# Designing a nanobody against molybdopterin-guanine dinucleotide biosynthesis protein A

The starting design is a 119-residue nanobody (VHH) set against a largely loop-built surface of molybdopterin-guanine dinucleotide biosynthesis protein A from an unclassified Bacteroidota, possibly one domain of it. All structures and binding effects here are predicted by computer, not measured in experiments.

Target: MKHLIVKIKSVTVPELYKISILFDDGKKQTIDLESILFGPLYGPLKDAKLFKQVQVDPEVTTVVWPNGADFDPATLYNWSKYESELKERASKWL

Starting nanobody: QVQLVESGGGLVQAGGSLRLSCGASGTTEPLRWMGWYRQASGKQRELVASIFKNGITNYADSVKGRFTISRDNAKNTVYLQMNSLKPEDTAVYYCKALERRDRDYYNYWGQGTQVTVSS

Predicted structure:
Amino acid sequence: MKHLIVKIKSVTVPELYKISILFDDGKKQTIDLESILFGPLYGPLKDAKLFKQVQVDPEVTTVVWPNGADFDPATLYNWSKYESELKERASKWL
Amino acid sequence: QVQLVESGGGLVQAGGSLRLSCGASGTTEPLRWMGWYRQASGKQRELVASIFKNGITNYADSVKGRFTISRDNAKNTVYLQMNSLKPEDTAVYYCKALERRDRDYYNYWGQGTQVTVSS
């Protein structure tokens, strides 16, 4: 069970609920987060003003929002692998 | 089990200052994220300011330039310095902290402290 170690260098918001990420290996990926914006941590990110304030925390090298929400960089790097699991977990939180 | 205790609220004249404190107990490590929310009567609770363990801060537009959030990681305490207070800053101020355990986040709230700004 090897944990992928990647770092996020930058993030932008090309469309509401999408983030575009540059990883430290040069990979660039656009991720649609809309389907997982549920629960007490991620649900508030449906607010467009809050969602757009995403930035990279340089100490942990991942994306963070003002309310404390973040993601493991490896989860974002392999989004297609983890998306179904996260959607299922998020749908159970009200 | 993290517990949050706020202090420093009270009654103050417009233009005055207050400093709120929120101490976190029940953990030996600094919390990754702490923040202040406020709720005015009849309104929804809103994020006022937040701070990460590494010192990154965020502020609501309505308080930028007047409020400063800071933290003392050794004491697991967060502070909100509120200057140039206005009557519209009147609210109950709540401290919030996040604790990350494995892949889950746990929210902890203080009980709130009243801030009243008279004109």

Numbering runs sequentially along each chain, without an antibody scheme. The binder's Trp33, Leu47, Ser50, Phe52 and Asn58 gather around the target's Val64 to Gly68 stretch. Its Arg32, Asn54 and Ile56 meet an acidic patch formed by target Asp57, Glu59 and Asp70, while CDR3 reaches target Leu41 and Glu85. Each candidate changes the binder and is compared with the baseline, the best design so far.

## Candidate 1

Problem: Arg32 forms salt bridges with target Asp57 and Asp70, and Asn58 rests on target Pro66. What follows from changing Arg32 to Lys and Asn58 to Arg?

Solution: Predicted affinity is lower, and no reliable pose emerges. Lysine keeps the charge but may fit differently, and arginine may suit the nonpolar proline poorly.

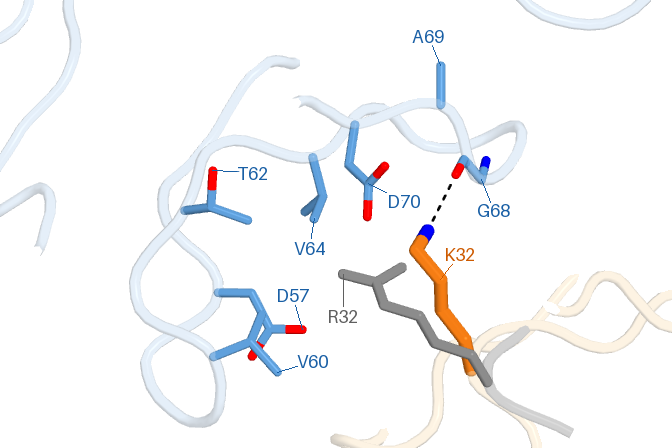
Arg32 to Lys near target Asp57 and Asp70, with the old side chain gray, the new one orange and target residues blue. In every panel, a dashed line is a polar contact in that particular model; only those that persist from model to model count as bonds in the text.

## Candidate 2

Problem: Trp33 hydrogen-bonds to the backbone of target Pro66 and covers Asn67 and Gly68. Asn54 hydrogen-bonds to target Asp57 beside Glu59. How do Trp33 to Thr and Asn54 to Ile fare?

Solution: This is a far poorer predicted binder, with uncertain placement. Threonine may be too short to cover the loop, and isoleucine offers the aspartate no side-chain hydrogen bond.

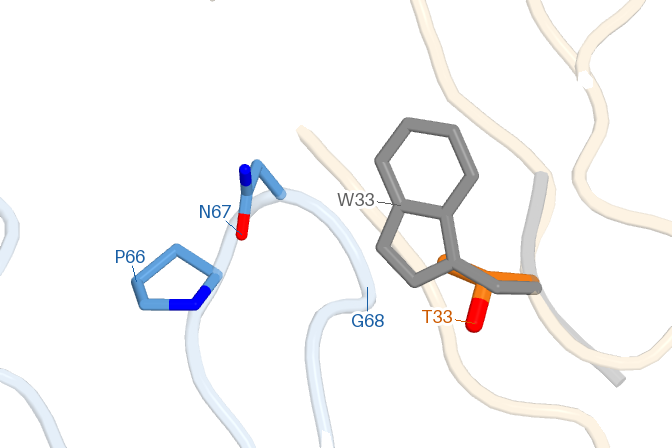
Trp33 to Thr, overlaid on the baseline pose, with target Pro66, Asn67 and Gly68.

## Candidate 3

Problem: Arg32 pairs with the target's aspartates, and Arg103 pairs with target Glu85 near the like-charged Arg89. What do Arg32 to Thr and Arg103 to Lys do?

Solution: They are predicted to impair binding severely, and the docking is unresolved. Threonine may not reach the target from position 32, though the lysine could also contribute.

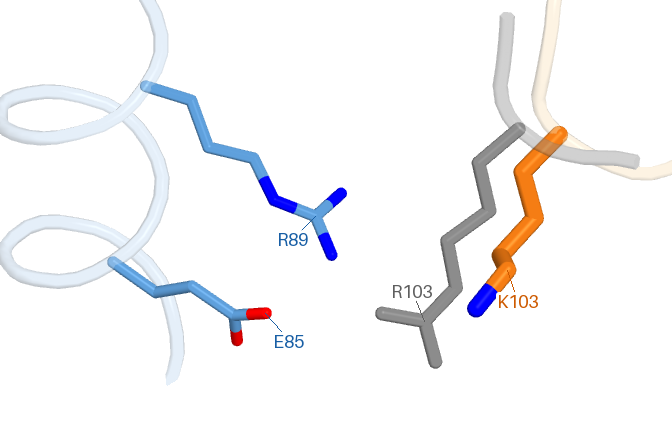
Arg103 to Lys, overlaid on the baseline pose, with target Glu85 and Arg89.

## Candidate 4

Problem: Next to Arg103 and its salt bridge, the binder's Asp104 grazes target Trp93. What comes of Arg103 to Ile and Asp104 to Trp?

Solution: The pair is predicted to be damaging and yields no dependable pose. Losing the charge pairing with target Glu85 may outweigh any relief from repulsion by Arg89.

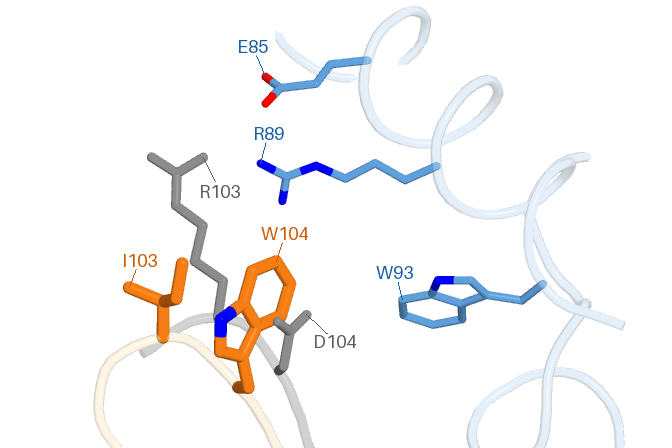
Arg103 to Ile and Asp104 to Trp, overlaid on the baseline pose, with target Glu85, Arg89 and Trp93.

## Candidate 5

Problem: Ser50 hydrogen-bonds to the backbone of target Pro66, Phe52 lies against target Val64 and Gly68, and Asn58 touches Pro66. What about Ser50 to Val, Phe52 to Ile and Asn58 to Leu?

Solution: Predicted affinity is much lower, with no trustworthy pose. Removing a hydroxyl and a flat ring probably leaves a poorer match for the target's exposed backbone.

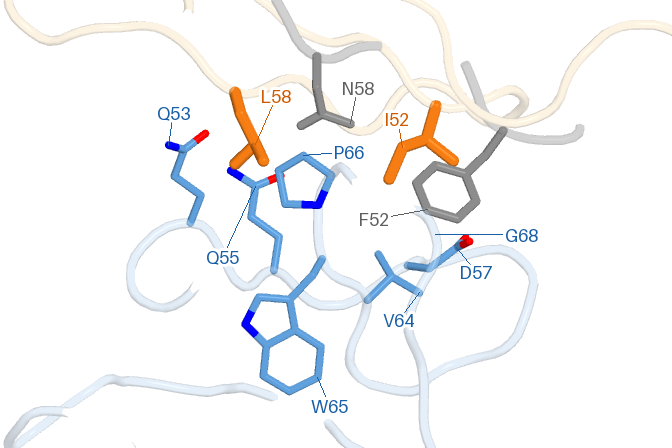
Phe52 to Ile and Asn58 to Leu, with target Val64, Trp65, Pro66 and Gly68.

## Candidate 6

Problem: Trp33, Phe52 and Asn58 all contact the target's Val64 to Gly68 stretch. What happens with Trp33 to Leu, Phe52 to Tyr and Asn58 to Phe?

Solution: The result is a far better predicted binder and becomes the baseline. Tyr52 keeps the contact with target Val64 and hydrogen-bonds to the Trp65 and Gly68 backbone. Phe58 spreads across target Gln53, Gln55, Trp65 and Pro66, while Leu33 retains only Asn67. The binder's Lys96 gains a hydrogen bond to the Asn67 backbone, and its Asp61 loses a salt bridge with target Lys49. The new hydroxyl and broader ring contact plausibly help, but no change is tested alone.

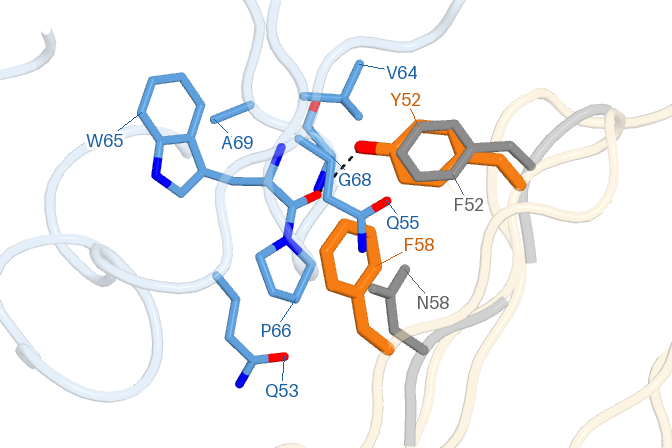
Phe52 to Tyr and Asn58 to Phe, with target Gln55, Val64, Trp65, Pro66 and Gly68.

## Candidate 7

Problem: Lys96 bonds to the backbone of target Asn67. Tyr105 touches target Leu41 and Trp93 and hydrogen-bonds to Asp70. What is the effect of Lys96 to Thr and Tyr105 to Leu?

Solution: Together they are predicted to be highly damaging. Thr96 makes no lasting contact, and Leu105 only brushes target Leu41. Losing tyrosine's reach and hydroxyl is a likely cost.

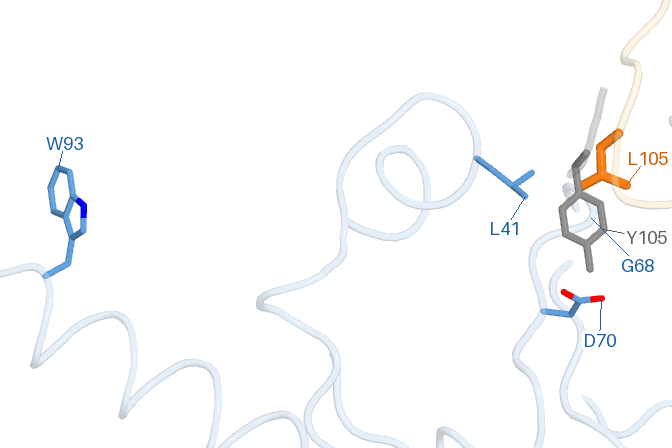
Tyr105 to Leu, with target Leu41, Asp70 and Trp93.

## Candidate 8

Problem: Thr57 and Tyr59 just skim target Gln55 and Gln53, respectively. How does the design respond to Thr57 to Ser and Tyr59 to Leu?

Solution: It is a poorer predicted binder. The new residues make the same faint contacts, which explains little. The binder's Lys96, Leu98 and Tyr105 lose contacts elsewhere, suggesting an indirect shift.

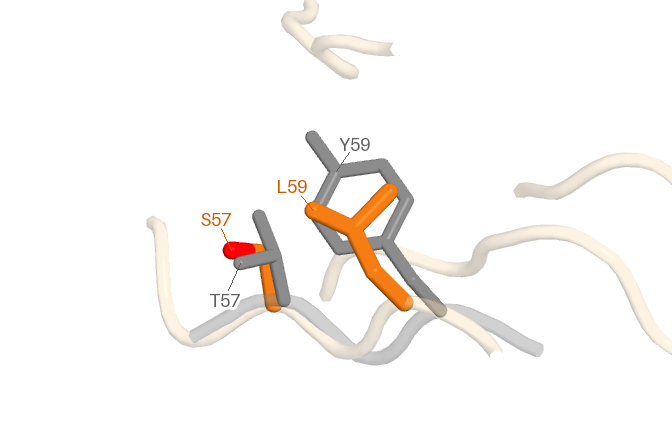
Thr57 to Ser and Tyr59 to Leu, with no target residue near enough to draw.

## Candidate 9

Problem: Ile56 leans on target Asp57, Phe58 covers target Trp65 and Pro66, and Tyr106 grazes target Leu94. What results from Ile56 to Leu, Phe58 to Lys and Tyr106 to His?

Solution: Predicted affinity is far lower, and the binder cannot be placed with confidence. Replacing the broad ring at 58 with a flexible, charged chain is a plausible cause.

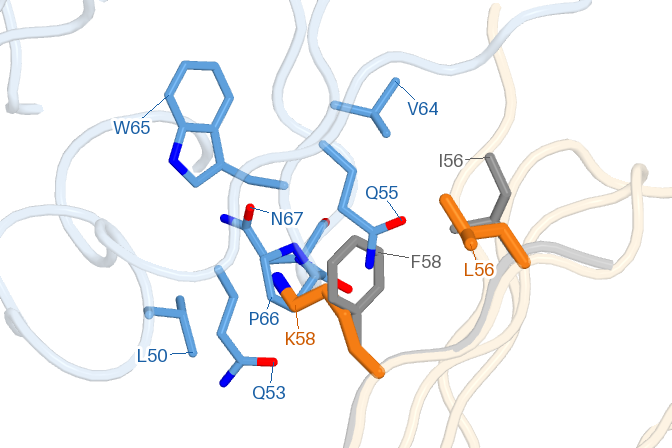
Phe58 to Lys and Ile56 to Leu, overlaid on the baseline pose, with target Gln55, Trp65 and Pro66.

## Candidate 10

Problem: Phe58 sits on target Trp65 and Pro66, Tyr59 skims Gln53, and Tyr105 bonds to Asp70. How do Phe58 to Ser, Tyr59 to Thr and Tyr105 to Ile perform?

Solution: They are predicted to impair binding greatly. Ser58 and Thr59 make no stable contact, and Ile105 keeps only target Trp93. Binder Leu98 picks up target Leu41, but Leu33, Leu47 and Lys96 lose their hold on Pro66 and Asn67. The smaller side chains apparently let the central loop slip.

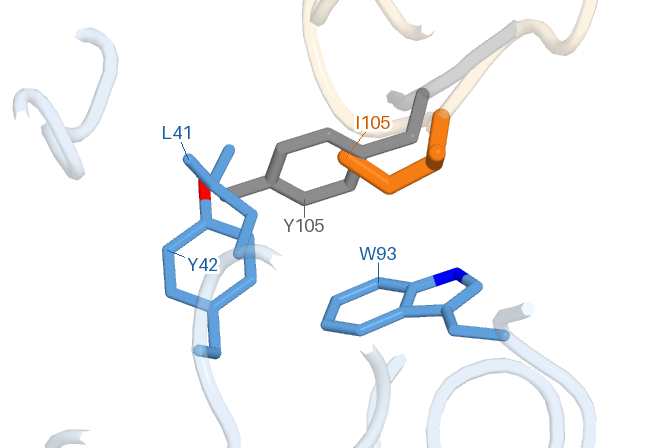
Tyr105 to Ile, with the old binder overlaid on the new pose, near target Leu41, Tyr42 and Trp93.

## Candidate 11

Problem: Leu33 touches target Asn67, and Leu98 touches target Gly68. What do Leu33 to Arg and Leu98 to Phe bring?

Solution: This candidate is a much poorer predicted binder, without a settled pose. A charge at 33 or a ring at 98 may be hard to accommodate against this uncharged turn.

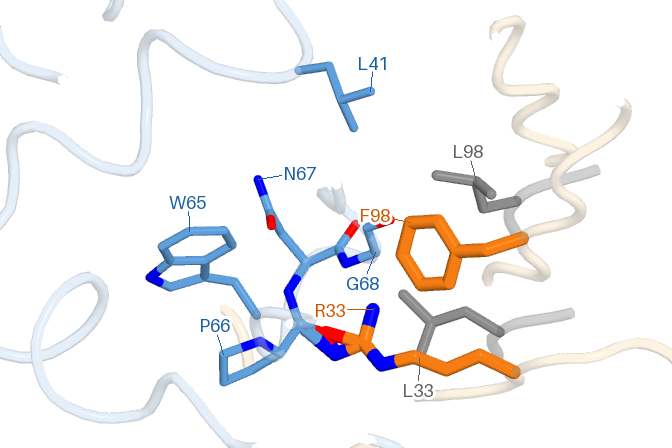
Leu33 to Arg and Leu98 to Phe, with target Leu41, Asn67 and Gly68.

## Candidate 12

Problem: In this baseline, Arg32 pairs only with target Asp70, while Asn54 bonds to Asp57 and touches Glu59. What follows from Arg32 to His and Asn54 to Ser?

Solution: The changes are predicted to improve binding and are carried forward. His32 hydrogen-bonds to the backbone of target Gly68, and Ser54 preserves the asparagine's contacts. Binder Tyr52 settles against target Trp65 and Gly68, Ile56 reaches Pro58, and Tyr105 leaves Trp93. A closer fit to the loop seems to make up for the lost salt bridge.

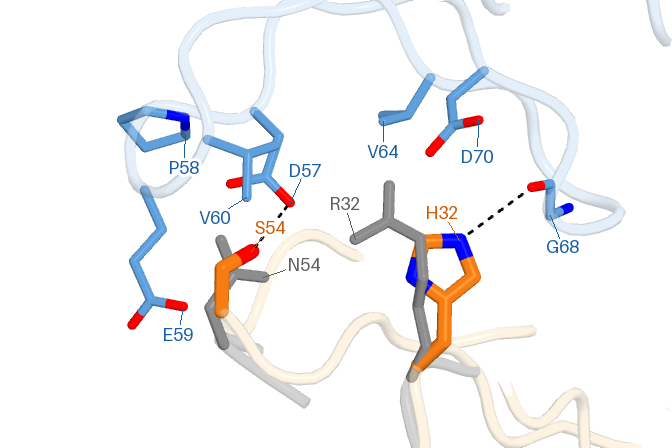
Arg32 to His and Asn54 to Ser, with target Asp57, Glu59, Gly68 and Asp70.

## Candidate 13

Problem: Ser50 bonds to the backbone of target Pro66, and Tyr59 lies at the interface's edge. What happens with Ser50 to His and Tyr59 to Trp?

Solution: Predicted affinity is sharply lower, and the pose is uncertain. Histidine may be too large for the space serine fills, although the tryptophan cannot be cleared.

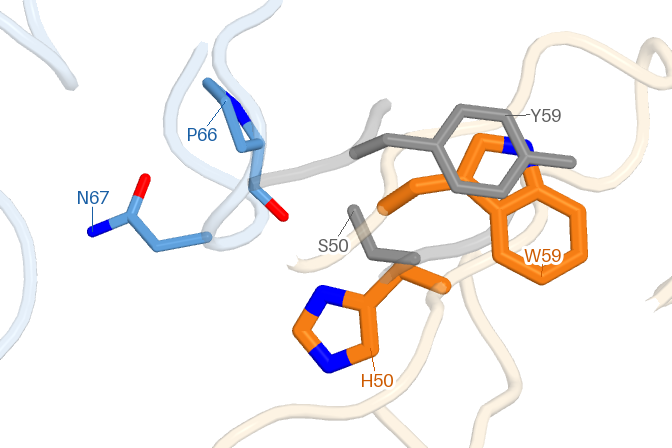
Ser50 to His and Tyr59 to Trp, with target Pro66 and Asn67.

## Candidate 14

Problem: Ile56 rests against target Asp57 and Pro58, and Leu98 against target Gly68. How do Ile56 to Lys and Leu98 to Ile compare?

Solution: They are predicted to be advantageous and form the new baseline. Lys56 hydrogen-bonds to target Gln55 and lies along Gln55 and Asp57, while Ile98 makes only glancing contacts. Binder Leu33 gains target Gly68, and Tyr52 bonds to the Ala69 backbone. Phe58 loses target Gln53, and Lys96 gives up its Asn67 bond, which therefore looks dispensable. Lysine probably suits this polar, acidic edge, though its share is not isolated.

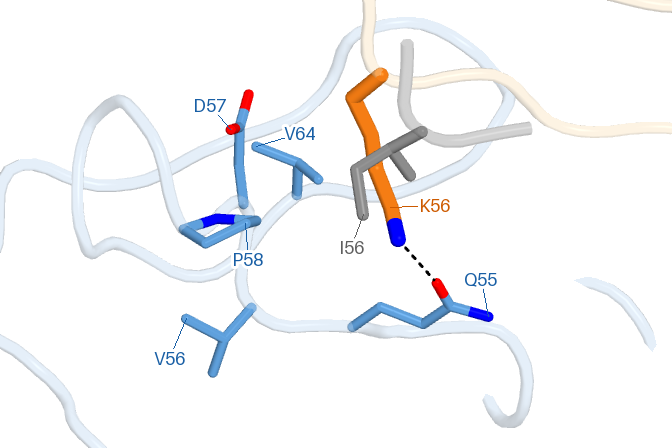
Ile56 to Lys, with target Gln55, Asp57 and Pro58.

## Candidate 15

Problem: Tyr52 bonds to the backbone of target Trp65, Gly68 and Ala69, and Phe58 covers target Gln55 and Val64 to Pro66. What comes of Tyr52 to His and Phe58 to Ile?

Solution: The pair is predicted to be severely damaging, leaving no credible pose. Histidine likely falls short of the backbone groups, and isoleucine lacks the flat face.

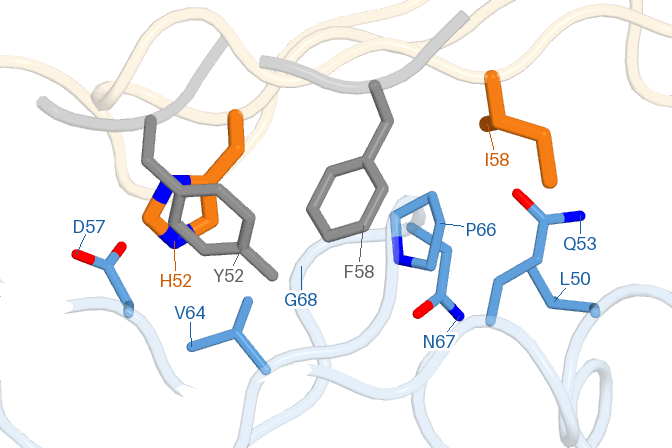
Tyr52 to His and Phe58 to Ile, with target Val64, Pro66 and Gly68.

## Candidate 16

Problem: Tyr52 and Phe58 hold the target's central loop, while Tyr105 meets target Leu41 and Asp70. What about Tyr52 to Lys, Phe58 to Leu and Tyr105 to Arg?

Solution: A far poorer predicted binder results, with unreliable docking. Positive charges near an acidic patch apparently cannot make up for the missing aromatic rings.

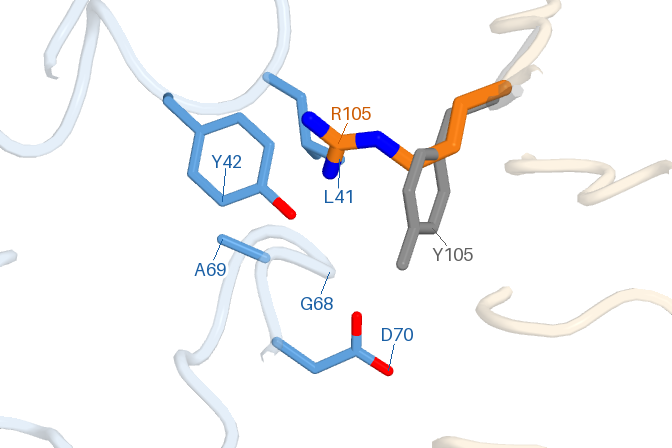
Tyr105 to Arg, overlaid on the baseline pose, with target Leu41, Tyr42 and Asp70.

## Candidate 17

Problem: Ser50 hydrogen-bonds to the backbone of target Pro66, and Tyr105 to target Asp70. What do Ser50 to Thr and Tyr105 to Trp do?

Solution: They are predicted to impair binding. Thr50 keeps its bond, while Trp105 touches target Leu41 and Asp70 without one. The missing tyrosine hydroxyl may be responsible, or threonine's extra methyl may crowd the site.

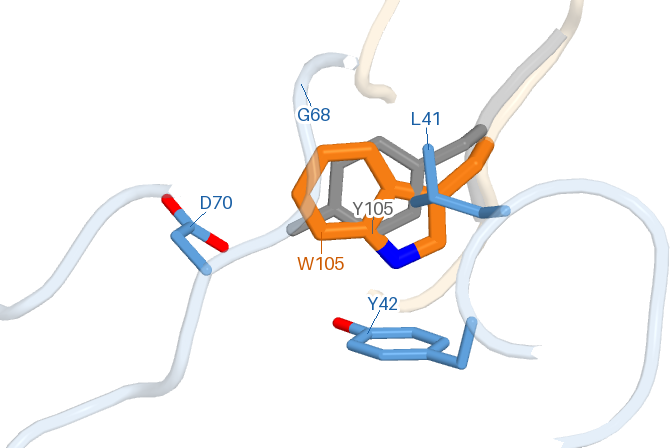
Tyr105 to Trp, with target Leu41, Tyr42 and Asp70.

## Candidate 18

Problem: Tyr52 bonds to the target's loop backbone, and Lys56 to target Gln55. What is the effect of Tyr52 to Arg and Lys56 to Leu?

Solution: Predicted affinity is lower. Arg52 forms salt bridges with target Asp57 and Asp70 and still touches Val64, but the backbone bonds disappear. Leu56 stays against target Gln55 and Asp57 with no hydrogen bond. The new charge pairs seem not to repay these losses.

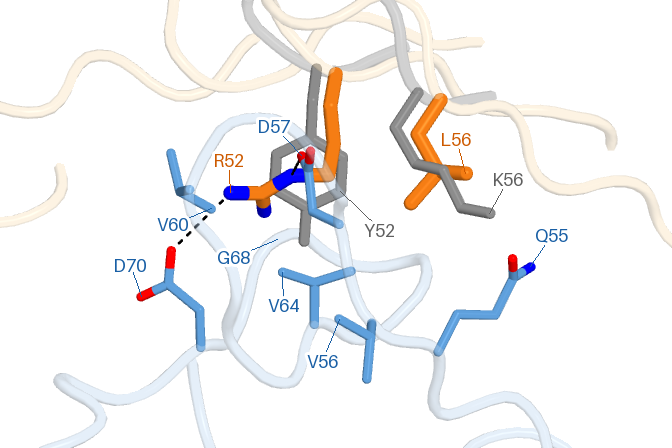
Tyr52 to Arg and Lys56 to Leu, with target Gln55, Asp57, Val64 and Asp70.

## Candidate 19

Problem: Ser54 bonds to target Asp57 beside Glu59, and Tyr105 bonds to target Asp70. How do Ser54 to Asp and Tyr105 to Leu fare?

Solution: They are predicted to impair binding heavily, and no convincing pose is found. Aspartate probably repels the target's nearby acids, and leucine cannot hydrogen-bond through its side chain.

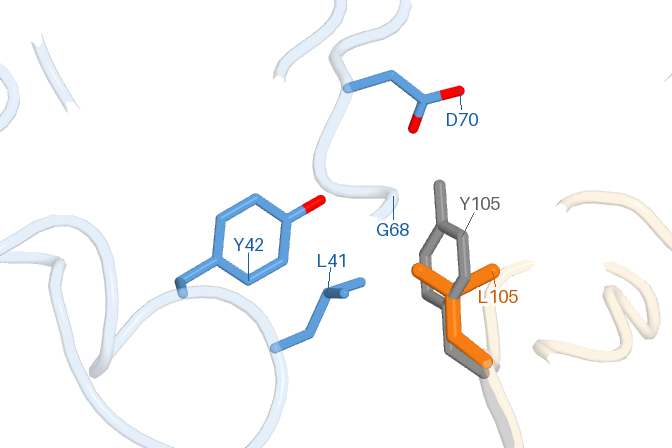
Tyr105 to Leu, overlaid on the baseline pose, with target Leu41, Tyr42 and Asp70.

## The final design

The best design is candidate 14, a far better predicted binder than the start, with a confidently modelled interface. It carries Arg32 to His, Trp33 to Leu, Phe52 to Tyr, Asn54 to Ser, Ile56 to Lys, Asn58 to Phe and Leu98 to Ile.

Final nanobody: QVQLVESGGGLVQAGGSLRLSCGASGTTEPLHLMGWYRQASGKQRELVASIYKSGKTFYADSVKGRFTISRDNAKNTVYLQMNSLKPEDTAVYYCKAIERRDRDYYNYWGQGTQVTVSS

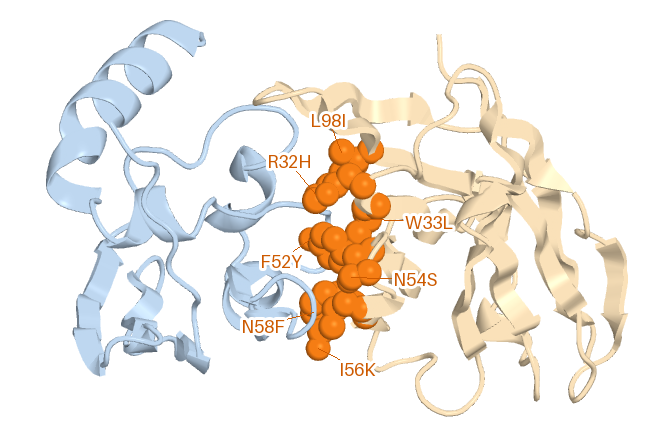
The final complex, with the target pale blue, the binder pale orange and side chains that differ from the start as orange spheres.

## What this target wants

The predictions favor a close fit to the target's Val64 to Ala69 stretch. Tyrosine at binder position 52 supplies both a ring and backbone hydrogen bonds, and phenylalanine at 58 covers target Trp65 and Pro66. A small hydroxyl at 50, histidine at 32 and leucines at 33 and 47 complete the grip.

Around the target's acidic patch, the models prefer hydrogen-bond donors: serine at 54 for Asp57, lysine at 56 for Gln55, and tyrosine at 105 for Asp70 and neighboring Leu41. The binder's unchanged Arg100 adds a salt bridge with target Asp70.

The predictions disfavor replacing the rings at 52, 58 and 105 with aliphatic or charged chains, enlarging position 50, or putting an acid at 54. Because changes always come in groups, these preferences are inferences, but together they suggest that shape and backbone hydrogen bonds matter more here than extra salt bridges.